A nanobody against the thioesterase YigI

The surface covered on YigI, a bacterial medium/long-chain acyl-CoA thioesterase, is a patch of beta strands rich in charged side chains, bordered by a helix and by loops. All structures and binding outcomes here come from computer prediction, not experiment.

Target sequence: MKITIDMVMQFMQERIPFNRFLAMEVTALETGFCRIEIPFRDELVGDPFRPALHGGVLSTLADTTGGGAVWTEIETFDRVSTVDLRIDYLRPGPLERIACEARVVRIGNRVGVADMSCFAVSKPEQVIAVGKGVYSVKRHKPGE

Starting nanobody: EVQLVESGGGLVQAGGSLRLSCVASGITGSNNGMAWYRQPPGNERDWVATIGLTSTNYADSVKGRFTVSRDNAKNTLYLQMNSLEPEDTATYYCWDYRHKIWGQGTLVTVSS

Predicted structure:
Amino acid sequence: MKITIDMVMQFMQERIPFNRFLAMEVTALETGFCRIEIPFRDELVGDPFRPALHGGVLSTLADTTGGGAVWTEIETFDRVSTVDLRIDYLRPGPLERIACEARVVRIGNRVGVADMSCFAVSKPEQVIAVGKGVYSVKRHKPGE
Amino acid sequence: EVQLVESGGGLVQAGGSLRLSCVASGITGSNNGMAWYRQPPGNERDWVATIGLTSTNYADSVKGRFTVSRDNAKNTLYLQMNSLEPEDTATYYCWDYRHKIWGQGTLVTVSS
Repeated sequence: MKITIDMVMQFMQERIPFNRFLAMEVTALETGFCRIEIPFRDELVGDPFRPALHGGVLSTLADTTGGGAVWTEIETFDRVSTVDLRIDYLRPGPLERIACEARVVRIGNRVGVADMSCFAVSKPEQVIAVGKGVYSVKRHKPGE
Repeated sequence: EVQLVESGGGLVQAGGSLRLSCVASGITGSNNGMAWYRQPPGNERDWVATIGLTSTNYADSVKGRFTVSRDNAKNTLYLQMNSLEPEDTATYYCWDYRHKIWGQGTLVTVSS
């Protein structure tokens, strides 16, 4: 079980090109829980006139974090794909390091559901976005 | 119940060093993400450092001077503070991400 979680973390952080492009850093990964940070850089700005993070940065972070949480509840080589993602943007994303935490709500044989919350690392109690993700689970067959 | 207790604060001259500890009780065998924050007198709480499974991150103001580490066998988070400056004067808190709890804090005073 611990080896499986370490493999999932390394894959999410190091092997997925888009996660590397965003410099995602997995800071916690336990059964039913995932936490990921993204450092700030100028390319993440969404509105140059009222500086805030692009909403897509928050939704991408939430989507990935939710998928990571679901992945901790299934086998290492099972596949997780997003089916539905809802994000409520509650506050402008500040131009600083942000984090998302995701917790599994339910795991079925073919579906997983997670709740997510995003916040600045500097203000961990001030939520800037919340989300719910529904993920399909495709179970790995031996020899595939 | 989960509790966090910080210790190791005190008075130190500028340029000096301190090592802070945060002992977690009520947590067993977990690799929870944890962080150090500080609250300077009369100011808001600021992030200092985060320790995760494979990486550590630091606020720009402490990078290169502070080191966060963890001893999972003792459920203890450490903050090694070197080259202390008067601006580092604050009450230092640890934060547990999973349980969303703060410790009581330990005061660090850096004199010029």

Residues are numbered sequentially along each chain, not by an antibody scheme. At the start, the binder's CDR2 lies by target M9, E25 and A28, its CDR3 by target E30, R35 and E101, and its framework against the target's V121 to E125 loop. Substitutions are always in the binder, and each design is compared with the parent sequence, the best so far.

The first design is T50->I + I51->S + T54->D + Y97->G. Binder T50 and I51 only graze the target, T54 rests on target M9, and Y97 packs and hydrogen-bonds with target R35. Predicted binding is impaired. No reliable pose emerges; losing the ring against R35 could contribute, as could putting a charge beside methionine.

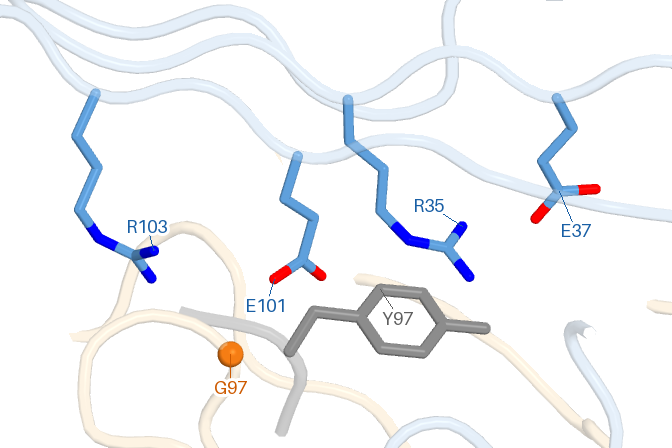
Y97->G near target R35, E37 and E101, with the old side chain gray, the new one orange and target residues blue. These views use one predicted model apiece and draw its polar contacts as dashes; the text follows the consensus of the predictions, so the two can differ.

In N31->S + T50->L + L53->M + N57->F, binder N31 and T50 are marginal contacts, L53 packs on target A28, and N57 hydrogen-bonds to target E25 and R97. This variant is predicted to bind more weakly than the parent sequence. Its placement is uncertain. Phenylalanine cannot make the asparagine's hydrogen bonds, but no substitution is isolated.

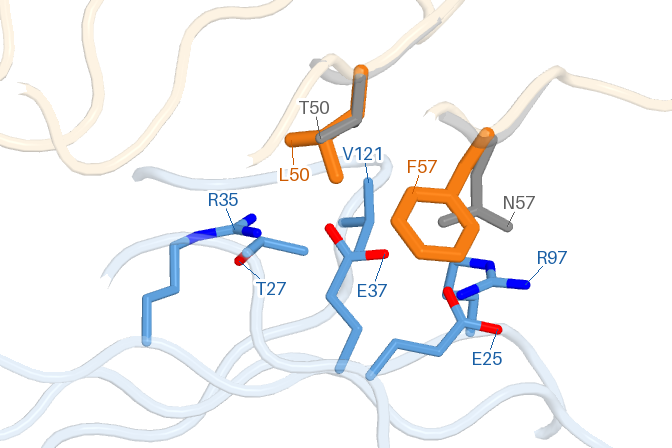
N57->F and T50->L, overlaid on the earlier pose, near target E25, T27 and R97.

S30->G + G52->A + L53->I + N57->Q changes binder L53 and N57 again, plus residues that brush target E30 and T27. It yields a binder modelled to grip less firmly. Conservative as these changes look, the model finds no dependable pose to explain the loss.

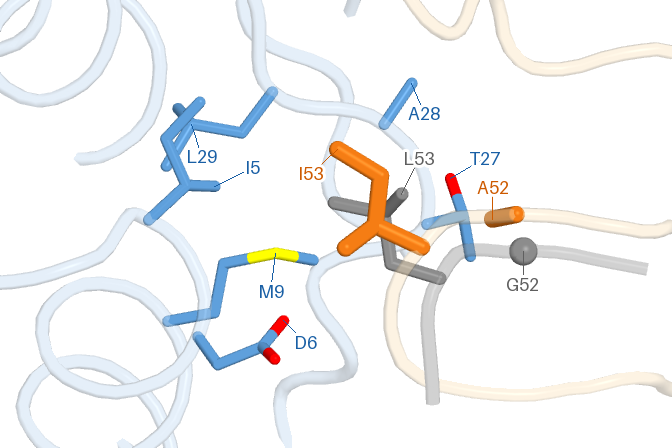
L53->I and G52->A near target M9, T27 and A28.

N32->D + L53->Y + S55->F replaces the leucine on target A28 and residues skimming target E30 and E25. Binding is expected to suffer. The arrangement is unresolved; two new rings may crowd CDR2, or the aspartate may repel target E30.

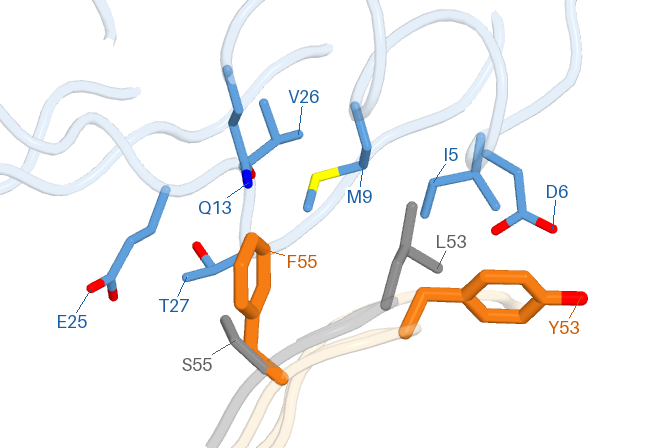
S55->F and L53->Y near target M9, Q13 and E25.

S55->A alone removes a hydroxyl from a residue that hardly reaches target E25. The variant is computed to be the weaker binder, with no trustworthy pose. So light a contact does not explain this; perhaps serine helps shape CDR2.

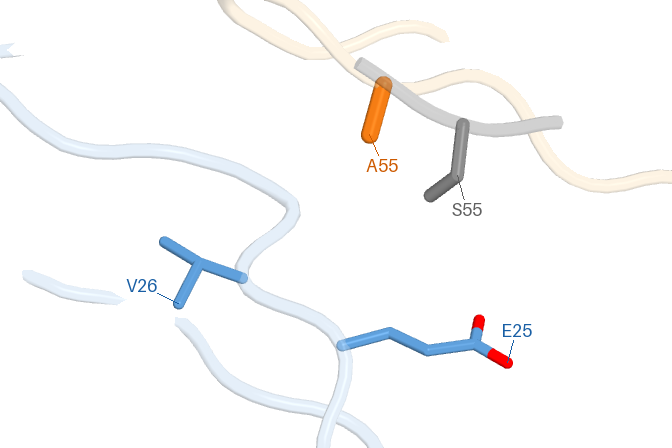
S55->A beside target E25 and V26.

S30->W + L53->M + S55->D + Y97->R alters light contacts with target E30 and E25 and the packing on target A28 and R35. The predicted grip is looser. The binder is not placed with confidence, and like charges may be at fault: aspartate near target E25, arginine near target R35.

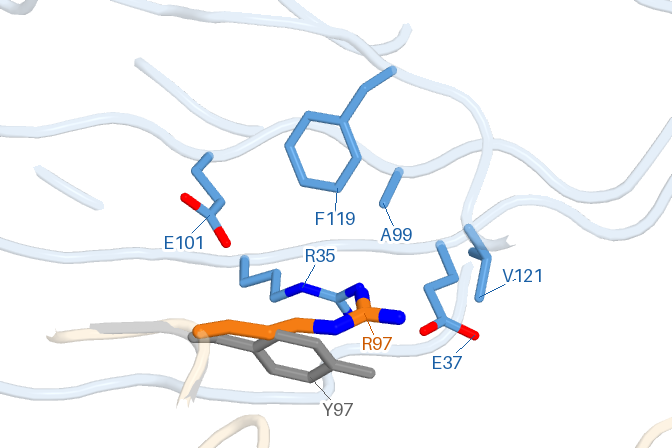
Y97->R, overlaid on the earlier pose, near target R35, E37 and E101.

I51->E + G52->L + L53->S rewrites a stretch that grazes target T27 and packs on target A28. Modelled binding is impaired, and no convincing pose is found. Serine offers less nonpolar surface than leucine, and there may be little room where the glycine sat.

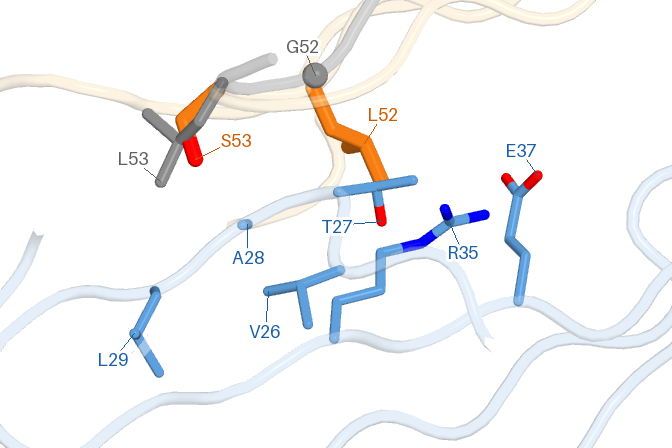
L53->S and G52->L, overlaid on the earlier pose, near target T27 and A28.

T54->I changes only the threonine resting on target M9. This is predicted to be the weaker binder, again without a settled pose. Isoleucine would seem to suit methionine, so the threonine's small size or hydroxyl may matter.

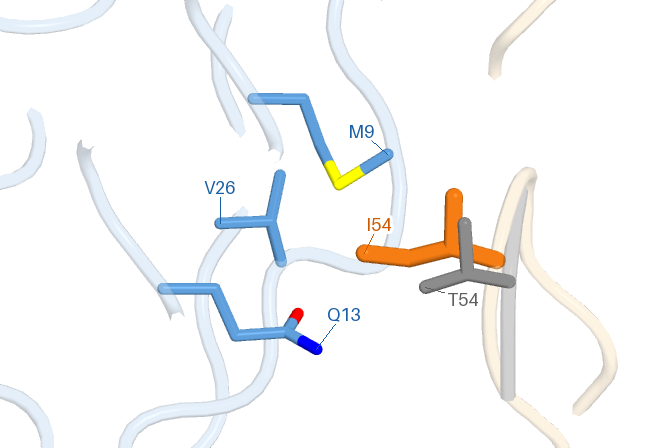
T54->I, overlaid on the earlier pose, near target M9, Q13 and V26.

N31->Y puts a ring in CDR1 where asparagine just reaches target E30. It yields a binder predicted to grip more firmly, and becomes the parent sequence. The tyrosine still only brushes E30, and binder N57 loses its hydrogen bond to target R97, so the contacts do not explain the gain.

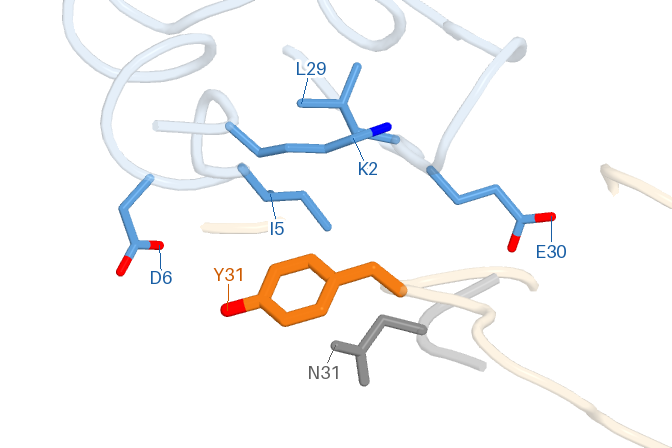
N31->Y near target I5, D6, L29 and E30.

Next is G29->D + N57->S + Y97->F + K100->T. Binder G29 has no steady partner, N57 hydrogen-bonds to target E25, Y97 packs on target R35, and K100 forms a salt bridge with target E101. Predicted binding is severely impaired, with no reliable pose. Removing a positive charge and adding a negative one plausibly suits these glutamates poorly.

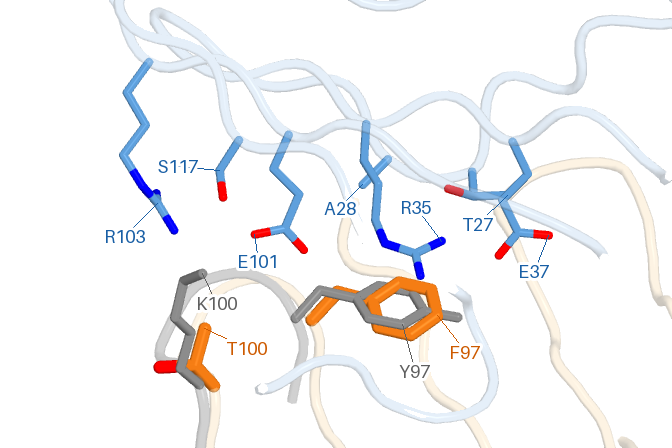
Y97->F and K100->T near target R35, E101 and R103.

G29->S alone gives a side chain to that partnerless glycine. The variant is expected to bind more weakly than the parent sequence. The serine makes only glancing contact with target E30, perhaps too little to repay the loss of glycine's backbone freedom.

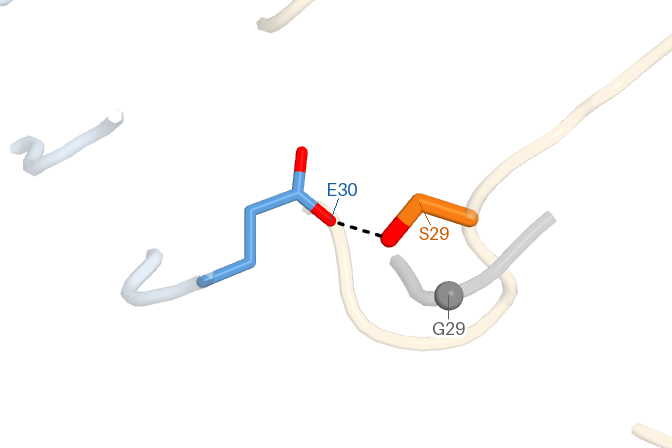
G29->S beside target E30.

In Y31->W + T50->V + I51->V + G52->M, binder Y31 brushes target E30, T50 now packs on target T27, and I51 and G52 graze that threonine. The computed grip is far looser, and the placement is uncertain. Every design enlarging binder G52 has lost ground, suggesting tight space, though none changes it alone.

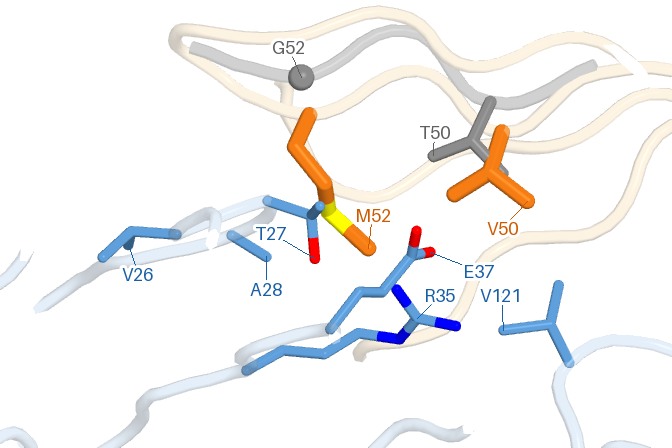
T50->V and G52->M, overlaid on the earlier pose, near target T27, A28 and R35.

L53->W + N57->D + Y97->R replaces residues that now contact target M9, E25 and R35, respectively. Modelled binding falls sharply, leaving no credible pose. Tryptophan may be too bulky, and both new charges would face their own kind.

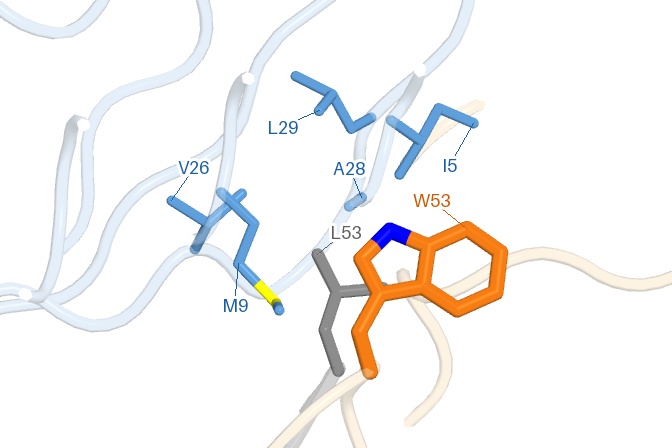
L53->W, overlaid on the earlier pose, near target I5, M9 and A28.

N57->Y alone replaces the asparagine that hydrogen-bonds to target E25 and packs on target R97. This variant is predicted to be much the weaker binder. The model cannot position it reliably; with these neighbors, the ring may fail to make up for the amide's hydrogen bond.

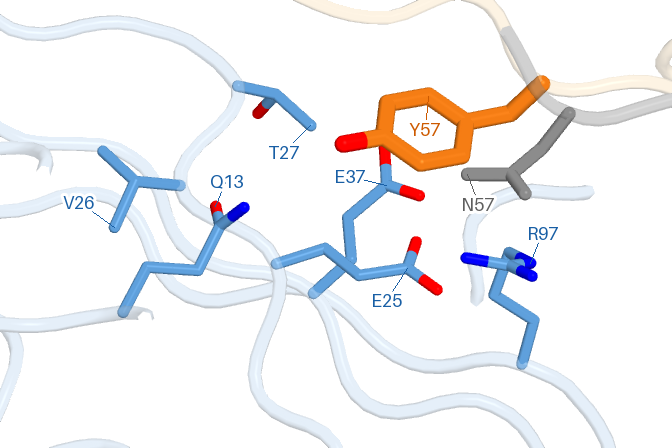
N57->Y near target E25, E37 and R97.

S30->A + G52->I + R98->V changes two peripheral contacts and an arginine that packs on target F33 and forms a salt bridge with target E30. The expected grip is far less firm, and no pose is convincing. Valine has neither the reach nor the charge of arginine, though bulk at binder position 52 could also be responsible.

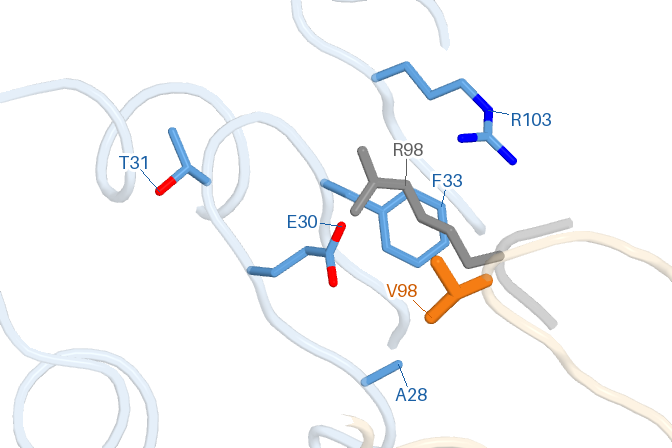
R98->V, overlaid on the earlier pose, near target E30, F33 and R103.

Y97->V shrinks the side chain lying on target R35. Predicted binding is impaired. Valine still packs there, but binder W47 loses its contact with target R97. A flat ring probably covers the arginine better than a short branched chain.

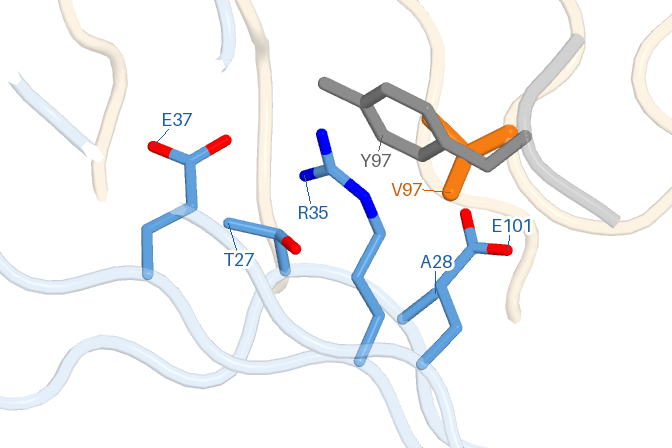
Y97->V near target R35, E37 and E101.

In G29->S + L53->I + Y97->H + K100->R, binder G29 lacks a steady contact, L53 packs on target M9, Y97 packs on target R35, and K100 pairs with target E101. The variant is predicted to be much the stronger binder and becomes the parent sequence.

Binder S29 now packs on target E30, I53 spreads across target M9, V26, T27 and A28, and H97 stays on target R35. Binder R100 keeps the salt bridge and adds a hydrogen bond to the backbone of target P124, as arginine's broad charged tip allows. Elsewhere, binder Y31 gains a hydrogen bond to target D6, while W47 leaves target R97. G29->S lost ground alone and L53->I in other company, so the gain may depend on the combination.

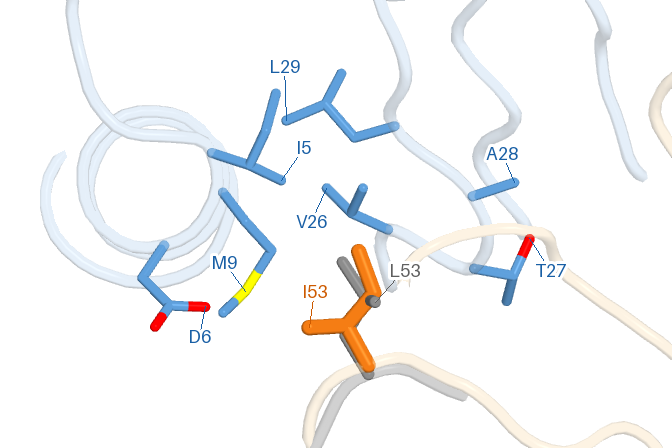
L53->I near target M9, V26, T27 and A28.

S30->R + N57->Y + H99->R changes two residues without steady contacts and the asparagine that now hydrogen-bonds to target E25 and E37. It yields a binder predicted to grip more firmly, and all three substitutions are kept. Binder R30 forms a salt bridge with target D6, Y57 packs on target E25, and R99 finds no steady partner. In the framework, Y37 gains packing on target S122 and W47 returns to target R97. Since N57->Y alone was very costly earlier, the new salt bridge may outweigh it, or the changed surroundings may accommodate the ring.

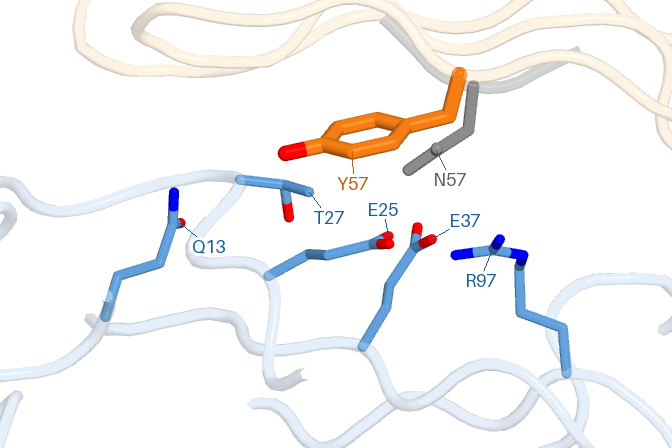
N57->Y near target E25, T27, E37 and R97.

This last design is the best overall, with a confidently modelled interface and predicted binding far stronger than at the start.

Final nanobody: EVQLVESGGGLVQAGGSLRLSCVASGITSRYNGMAWYRQPPGNERDWVATIGITSTYYADSVKGRFTVSRDNAKNTLYLQMNSLEPEDTATYYCWDHRRRIWGQGTLVTVSS

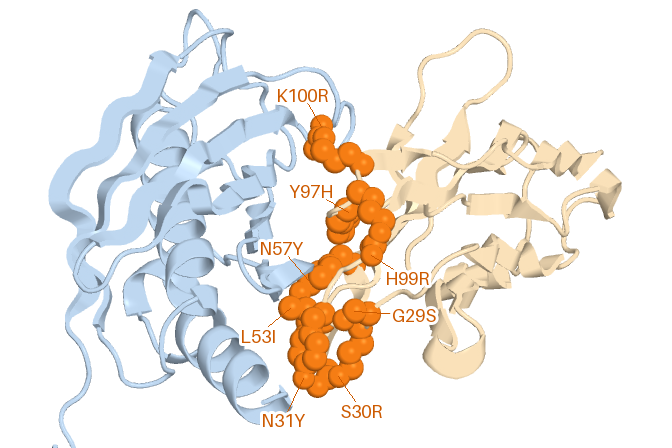
The final complex, with the target pale blue, the binder pale orange and side chains that differ from the start as orange spheres.

The predictions favor a binder that meets this target's acidic residues with positive charge: R30 for target D6, R98 for target E30, R100 for target E101. They favor tyrosine at binder position 31, the only substitution to help alone, which ends up against target I5 and D6. Backbone hydrogen bonds join binder Y31 and G33 to target L29 and T27. The patch around target M9 suits a moderate branched side chain at binder position 53, with threonine at 54, while target R35 suits a ring that can hydrogen-bond at binder position 97. The unchanged framework residues Y37, E44, W47, W95 and W102 hold the target's V121 to E125 loop, mainly through aromatic packing, with a salt bridge from binder E44 to target K123.

The predictions disfavor T54->I, S55->A and Y97->V, each tested alone. Evidence from combinations also argues against enlarging binder G52, removing the positive charge at binder position 98 or 100, and placing like charges opposite target E25 or R35. Binder S29 and Y57 are favored only in the company that carried them forward.